Interviewer: What surface of the target does this nanobody cover?

Designer: It covers a helix and the neighbouring strand and loops of RNA pyrophosphohydrolase from Pseudomonadota, where acidic side chains surround a hydrophobic patch. Every structure we discuss, and every gain, loss or lack of change, is computed rather than measured.

Interviewer: The target sequence is: MANFKPYDERPYRPCVGIMVFNNNGLVFSGKRVDNPNNAWQLPQGGIDEGETVVEAGYRELMEETSITSVDYIAEYPDWINYDVPHNLADKLWQGQFRGQSQKWILFNFNGQDNEINIHTSHPEFVEWQWTNPLELTNKAIYFKKDVYEKINHVFLPIISDFIN

The starting nanobody, our first reference, is: QVQLQESGGGLVQAGGSLRLSCAASGSIFGIIMAGWYRQAPGKQREFVAISVKSRIFYAGSVKGRFTISRDNAKNTVYLQMNSLEPEDTAVYYCNVIEGDNRYWGQGTQVTVSA

Here is the predicted structure of the unmutated complex.
Amino acid sequence: MANFKPYDERPYRPCVGIMVFNNNGLVFSGKRVDNPNNAWQLPQGGIDEGETVVEAGYRELMEETSITSVDYIAEYPDWINYDVPHNLADKLWQGQFRGQSQKWILFNFNGQDNEINIHTSHPEFVEWQWTNPLELTNKAIYFKKDVYEKINHVFLPIISDFIN
Amino acid sequence: QVQLQESGGGLVQAGGSLRLSCAASGSIFGIIMAGWYRQAPGKQREFVAISVKSRIFYAGSVKGRFTISRDNAKNTVYLQMNSLEPEDTAVYYCNVIEGDNRYWGQGTQVTVSA
């Protein structure tokens, strides 16, 4: 039954996070299938063995949203760690991790909205929208707020320069 | 810089098969993503098949009929197209991502007659 390490001894799960912005400066966000409490998030997922961060970025984006029409713009310079609450950590990833270590990628979307399809074979989201990134931190689950503030600090100026 | 050259297009009767090839040349250190897109007259370009590492994605309209593959030693991407239908008529474009850059071929015409 209790077959996992104490929380404080658990590693972080390696993960890619993905910010996709459109030419209006809004970012893709989705509401998770497993979190009905109005929490929204950016696409993210685990990095597979032998996969680079950029490879994982394209793969996870395609798997969760069906989006293919993006150009790589930038990478957040550091890995960002976040902890999940103990009760969630015991339920997620078979209790193996205390949270995630994420490398963030910025993509520009240059397709049409009708290519976006969250009704995939293993759905992650029940809704999606183009979201003002400054409002994203208020819509996110509380333990991801700091992550989104950090990536906004670096990515929003880049988005502004790209659009202008 | 990467240059892409498609080949293998042409005219084929419905139910037939074609194999498209896309040879990549130039400064190649590692292709991150390779794929095929198509554009019929008056329509938007749509994805057909995409390979990222060992993961493969197909458009619903071609799944089960088309197969993407790579030969990394030759830097070549293939699209085997079986059970072709008139609706598959389009210009087919090879696309790769190498490094931070996306590259496109000039396209090859596929025409499927009834």

Numbering runs sequentially along each chain, with no antibody scheme. What do R55Q, F57H and I97H do together?

Designer: The variant ranks far worse. In the reference, binder Arg55 forms a salt bridge with target Glu63, while binder Phe57 and Ile97 rest against the helix at target Met62, Glu63 and Tyr58. Losing a charge and making two hydrophobic side chains polar could both hurt, but the variant has no reliable pose, and the effects cannot be separated.

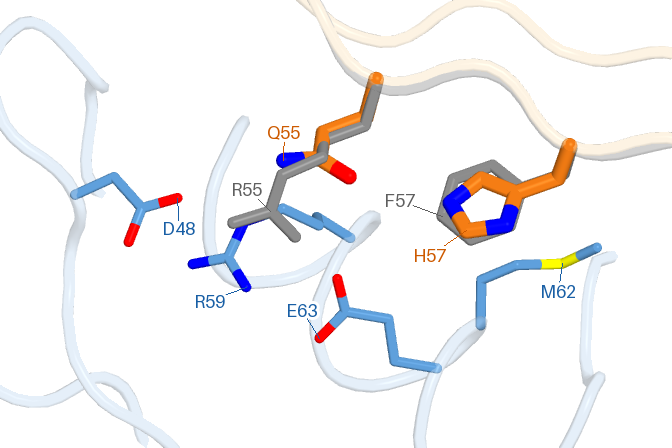
R55Q and F57H are overlaid on the reference pose near target Arg59, Met62 and Glu63, with old side chains gray, new ones orange and target residues blue. Only one of the repeated predictions is pictured each time, with dashes for its possible hydrogen bonds; only those that persist from model to model count as bonds in the text.

Interviewer: What about K53P, D100P and R102K?

Designer: Predicted affinity is much lower. Binder Lys53 and Arg102 originally pair with target Glu55 and Asp71, and binder Asp100 touches target Tyr72. The variant cannot be placed with confidence. The prolines may distort two binding loops, though any of the three substitutions could be responsible.

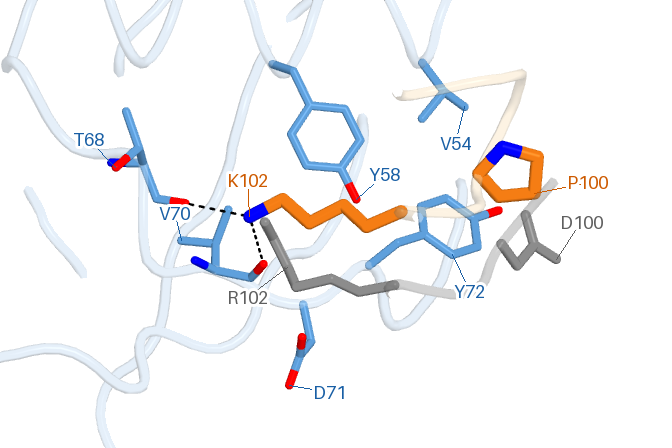
R102K and D100P are shown with target Thr68, Val70, Asp71 and Tyr72.

Interviewer: And F57Y alone?

Designer: It ranks worse. Tyrosine keeps the ring's packing against target Met62 and Glu63 and adds a hydrogen bond to Glu63, so the contacts don't explain the decline.

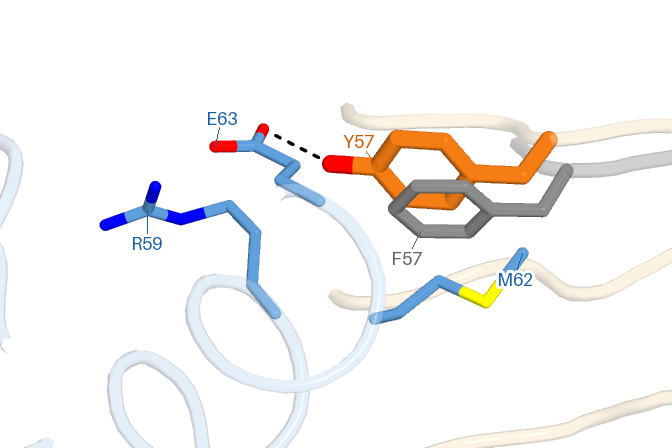
F57Y is shown beside target Arg59, Met62 and Glu63.

Interviewer: How does F57Y fare alongside I32V and V52I?

Designer: The predicted effect is strongly positive, and this variant becomes the reference. In the binder's CDR1, Val32 keeps isoleucine's contacts with target Val54, Glu55 and Tyr58. In CDR2, Ile52 reaches target Tyr58 and Arg59 as well as Glu55, which valine already touches. Binder Tyr57 again hydrogen-bonds to target Glu63, while binder Ile50 loses contact with target Thr68.

Since F57Y alone is unfavorable, the gain presumably needs one or both of the other substitutions, perhaps through a closer fit against the helix.

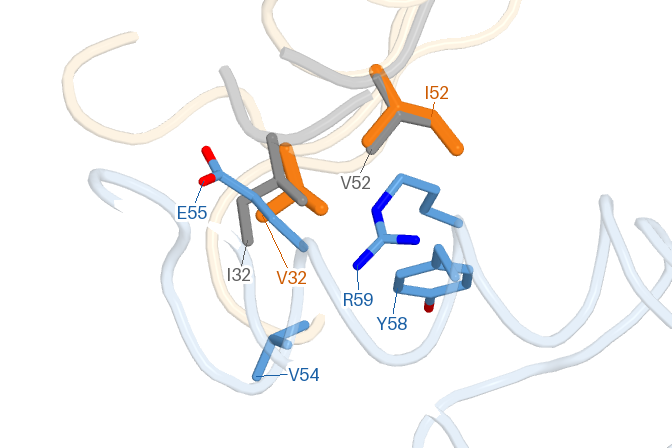
I32V and V52I appear with target Val54, Glu55, Tyr58 and Arg59.

Interviewer: From that reference, what do I52G, K53M and R55M give?

Designer: A much lower predicted affinity, with no trustworthy pose. Glycine removes the side chain lying against the helix, and the methionines cannot replace the salt bridges from binder Lys53 to target Glu55, or from binder Arg55 to target Asp48 and Glu63. Which loss dominates is unclear.

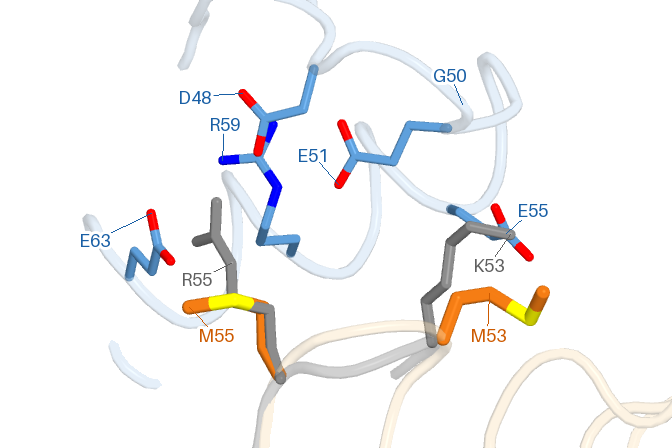
R55M and K53M are overlaid on the reference pose near target Asp48, Glu55 and Glu63.

Interviewer: What happens with R102N?

Designer: It ranks far worse. Arg102, in the binder's CDR3, hydrogen-bonds to the backbone of target Thr68 and Val70 and forms a salt bridge with Asp71. Asparagine is neutral and probably too short to span these partners, although its own placement is uncertain.

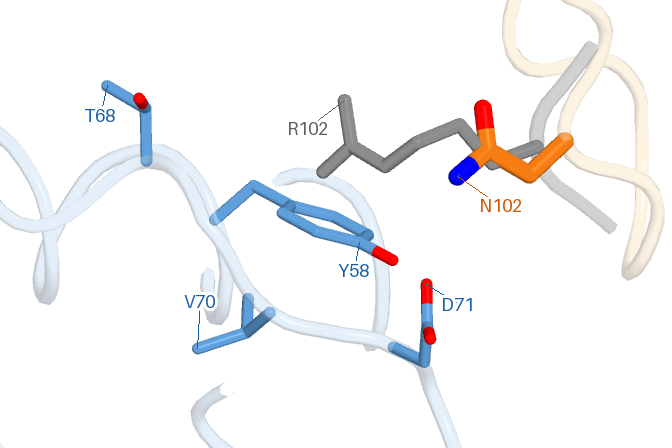
R102N is overlaid on the reference pose beside target Thr68, Val70 and Asp71.

Interviewer: And I50V?

Designer: The predicted effect is negative. Binder Ile50 leans on target Met62 in this reference, whereas valine only grazes it. Removing one carbon seems to loosen a useful hydrophobic contact.

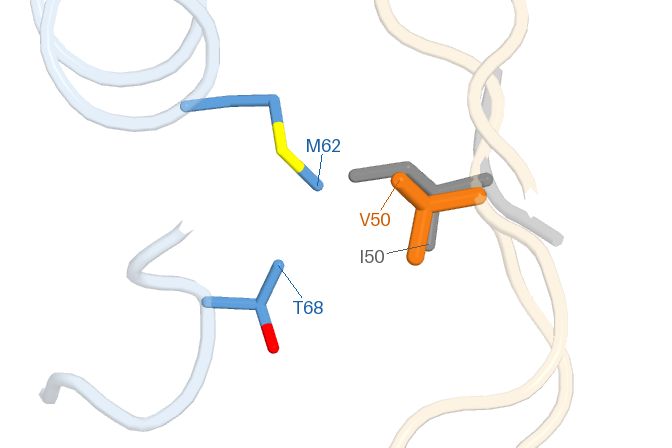
I50V is shown with target Met62 and Thr68.

Interviewer: What does R102G do?

Designer: Predicted affinity falls sharply, and no dependable pose emerges. Glycine has no side chain to take over arginine's bonds to the target backbone and Asp71, and it may also make CDR3 more flexible.

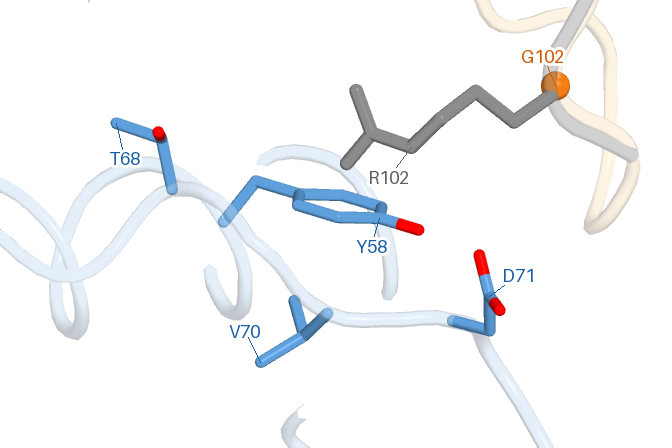
R102G is overlaid on the reference pose beside target Thr68, Val70 and Asp71.

Interviewer: Suppose I50V comes with I52L and K53R?

Designer: That combination ranks far worse. Binder Val50 does reach target Met62 here, and binder Arg53 keeps the salt bridge to target Glu55, though not lysine's hydrogen bond to the Gly50 backbone. Binder Leu52, however, loses target Glu55 and Tyr58 and retains only Arg59, while binder Val32 loses target Val54 and Tyr58. Binder Met33 gains a contact with Tyr58. Together, these conservative substitutions appear to disturb the fit along the helix.

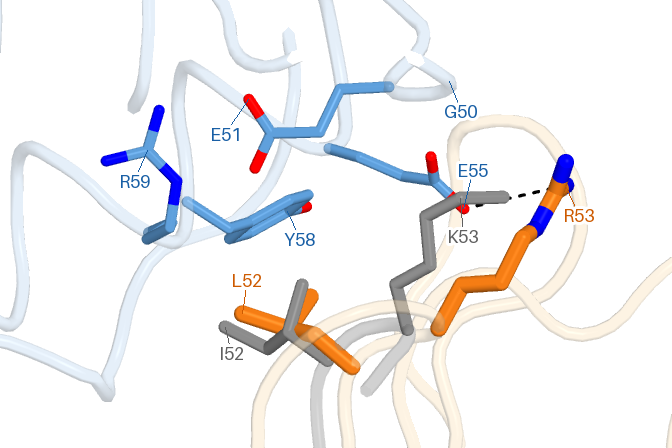
I52L and K53R appear with target Gly50, Glu55, Tyr58 and Arg59.

Interviewer: And R102Y?

Designer: Again the predicted effect is strongly negative, with the pose unresolved. Tyrosine is large but lacks arginine's charge and multiple hydrogen-bond donors, which suggests that bulk alone cannot satisfy this site.

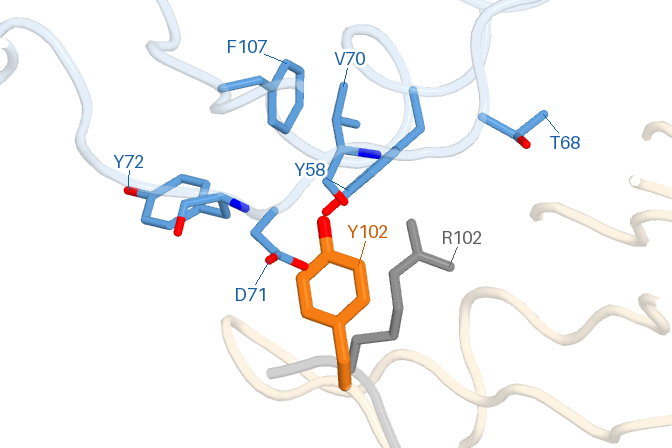
R102Y is overlaid on the reference pose near target Thr68, Val70, Asp71 and Tyr72.

Interviewer: How does Y57I compare?

Designer: It ranks far worse. Binder Tyr57 lies against target Met62 and Glu63 and hydrogen-bonds to the latter, while the isoleucine variant has no reliable placement. Phenylalanine manages without that bond in the starting design, so the missing ring is the likelier cause.

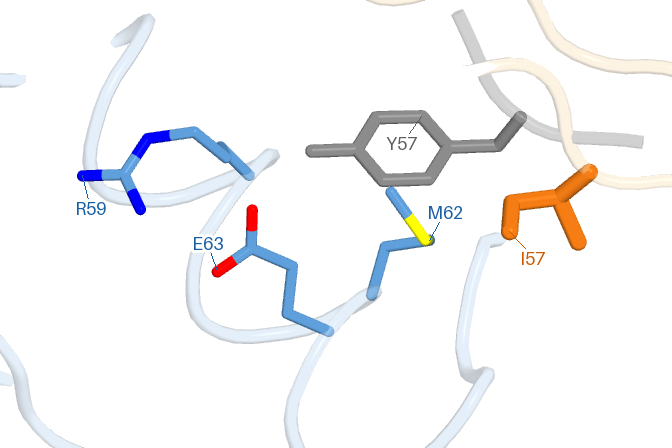
Y57I is shown beside target Arg59, Met62 and Glu63.

Interviewer: What about R55T?

Designer: Predicted affinity is lower. Threonine gives up the salt bridges to target Asp48 and Glu63 and scarcely reaches Arg59. Binder Arg55 sits close to that positive target residue, but its two acidic partners apparently outweigh the repulsion.

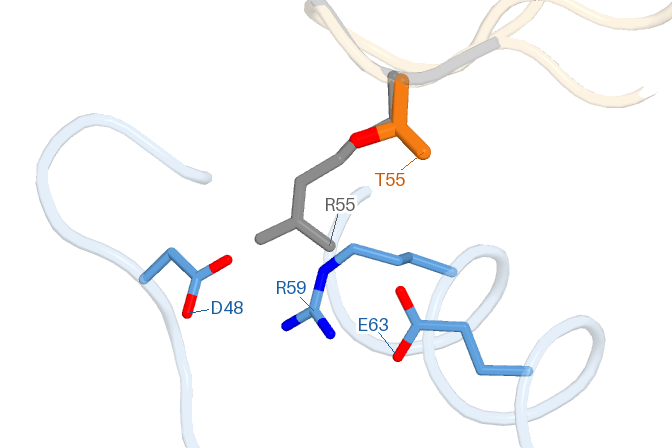
R55T appears with target Asp48, Arg59 and Glu63.

Interviewer: And I50V, R55M and Y57V together?

Designer: The variant ranks far worse and cannot be positioned confidently. It shrinks two binder side chains that cover target Met62 and removes the charge facing target Asp48 and Glu63. That agrees with the single substitutions at these positions, without showing each one's share.

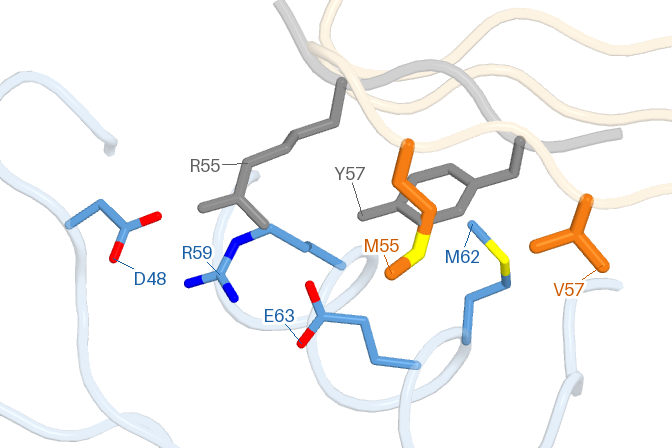
R55M and Y57V are shown with target Asp48, Arg59, Met62 and Glu63.

Interviewer: What is the effect of K53S?

Designer: Predicted affinity is higher, so serine is carried into the new reference. Lysine's salt bridge to target Glu55 and hydrogen bond to the Gly50 backbone give way to packing and a hydrogen bond with target Glu51. A short polar side chain may suit this loop because it costs less to hold still than a long, flexible one.

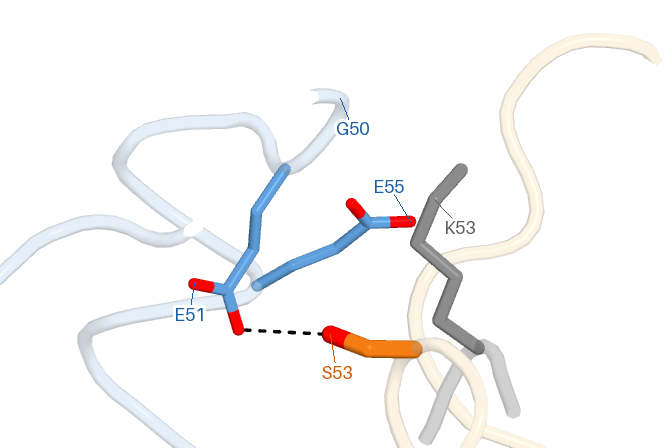
K53S is shown beside target Gly50, Glu51 and Glu55.

Interviewer: How does V32F fare on that background?

Designer: It ranks far worse. Phenylalanine touches the same target residues as valine: Val54, Glu55 and Tyr58. Elsewhere, binder Met33 gains target Tyr58, and binder Ile50 shifts from target Met62 to Thr68. The larger ring may force the nanobody to sit differently.

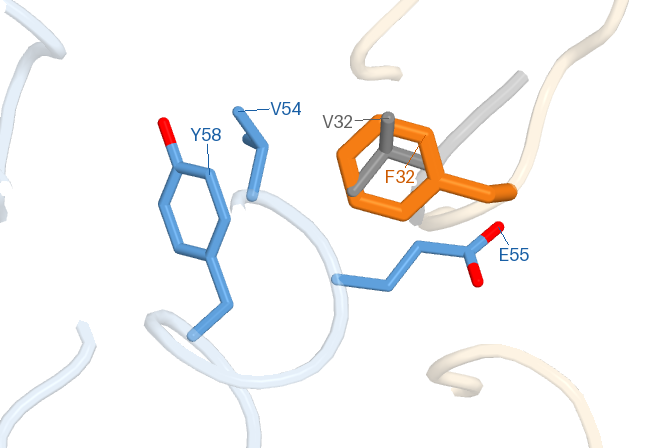
V32F appears with target Val54, Glu55 and Tyr58.

Interviewer: And S53T?

Designer: The predicted effect is negative. Threonine touches target Glu51 and Glu55 but lacks serine's hydrogen bond to Glu51. Its extra methyl group may turn the hydroxyl away.

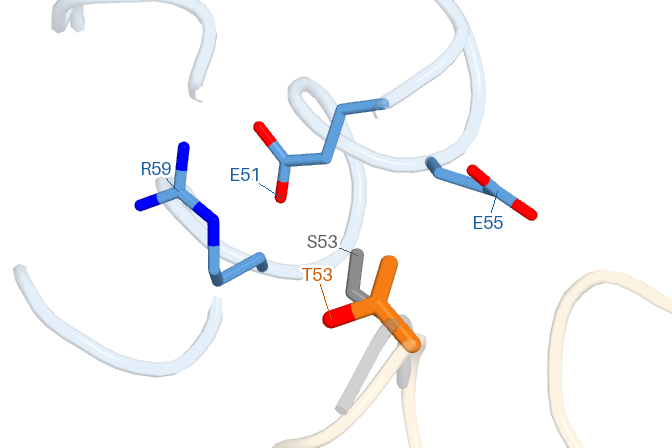
S53T is shown with target Glu51, Glu55 and Arg59.

Interviewer: What does D100H do?

Designer: It ranks better and becomes the reference. Both aspartate and histidine at this CDR3 position rest on target Tyr72, so the contacts alone don't explain the gain. Removing a negative charge near an acidic surface could help, as could setting a ring against the tyrosine.

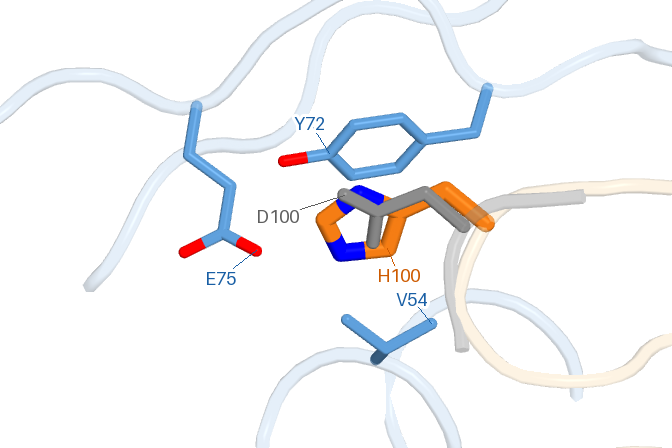
D100H is shown with target Val54, Tyr72 and Glu75.

Interviewer: Which design is best overall?

Designer: The one carrying I32V, V52I, K53S, F57Y and D100H. It ranks far better than the start, and its interface is predicted with confidence.

Its sequence is: QVQLQESGGGLVQAGGSLRLSCAASGSIFGIVMAGWYRQAPGKQREFVAISISSRIYYAGSVKGRFTISRDNAKNTVYLQMNSLEPEDTAVYYCNVIEGHNRYWGQGTQVTVSA

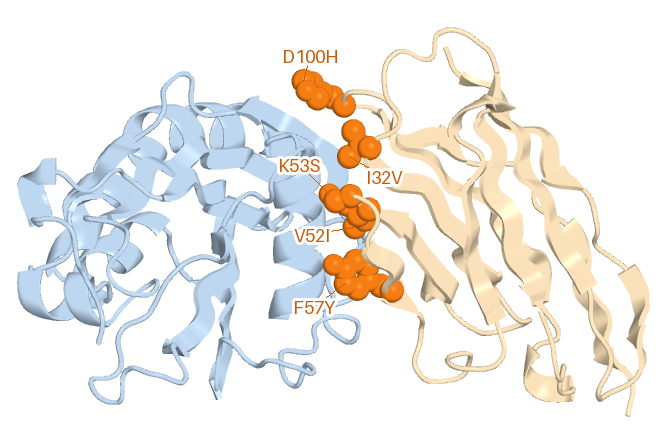
The whole final complex shows the target in pale blue, the binder in pale orange and side chains that differ from the start as orange spheres.

Interviewer: So what does this target want from a binder?

Designer: The predictions favor closely fitted hydrophobic side chains over the helix: binder Val32 and Ile52, supported as part of a combination, along with Ile50 and an aromatic ring at 57. Binder Phe47 and Ile97 also cover this patch, though neither is varied alone.

Around it, they favor binder Arg102 against the target backbone and Asp71, binder Arg55 between target Asp48 and Glu63, a small hydrogen-bonding serine at 53, and histidine over aspartate at 100. They argue against replacing either arginine, losing the ring at 57, shortening Ile50 or putting a bulky residue at 32.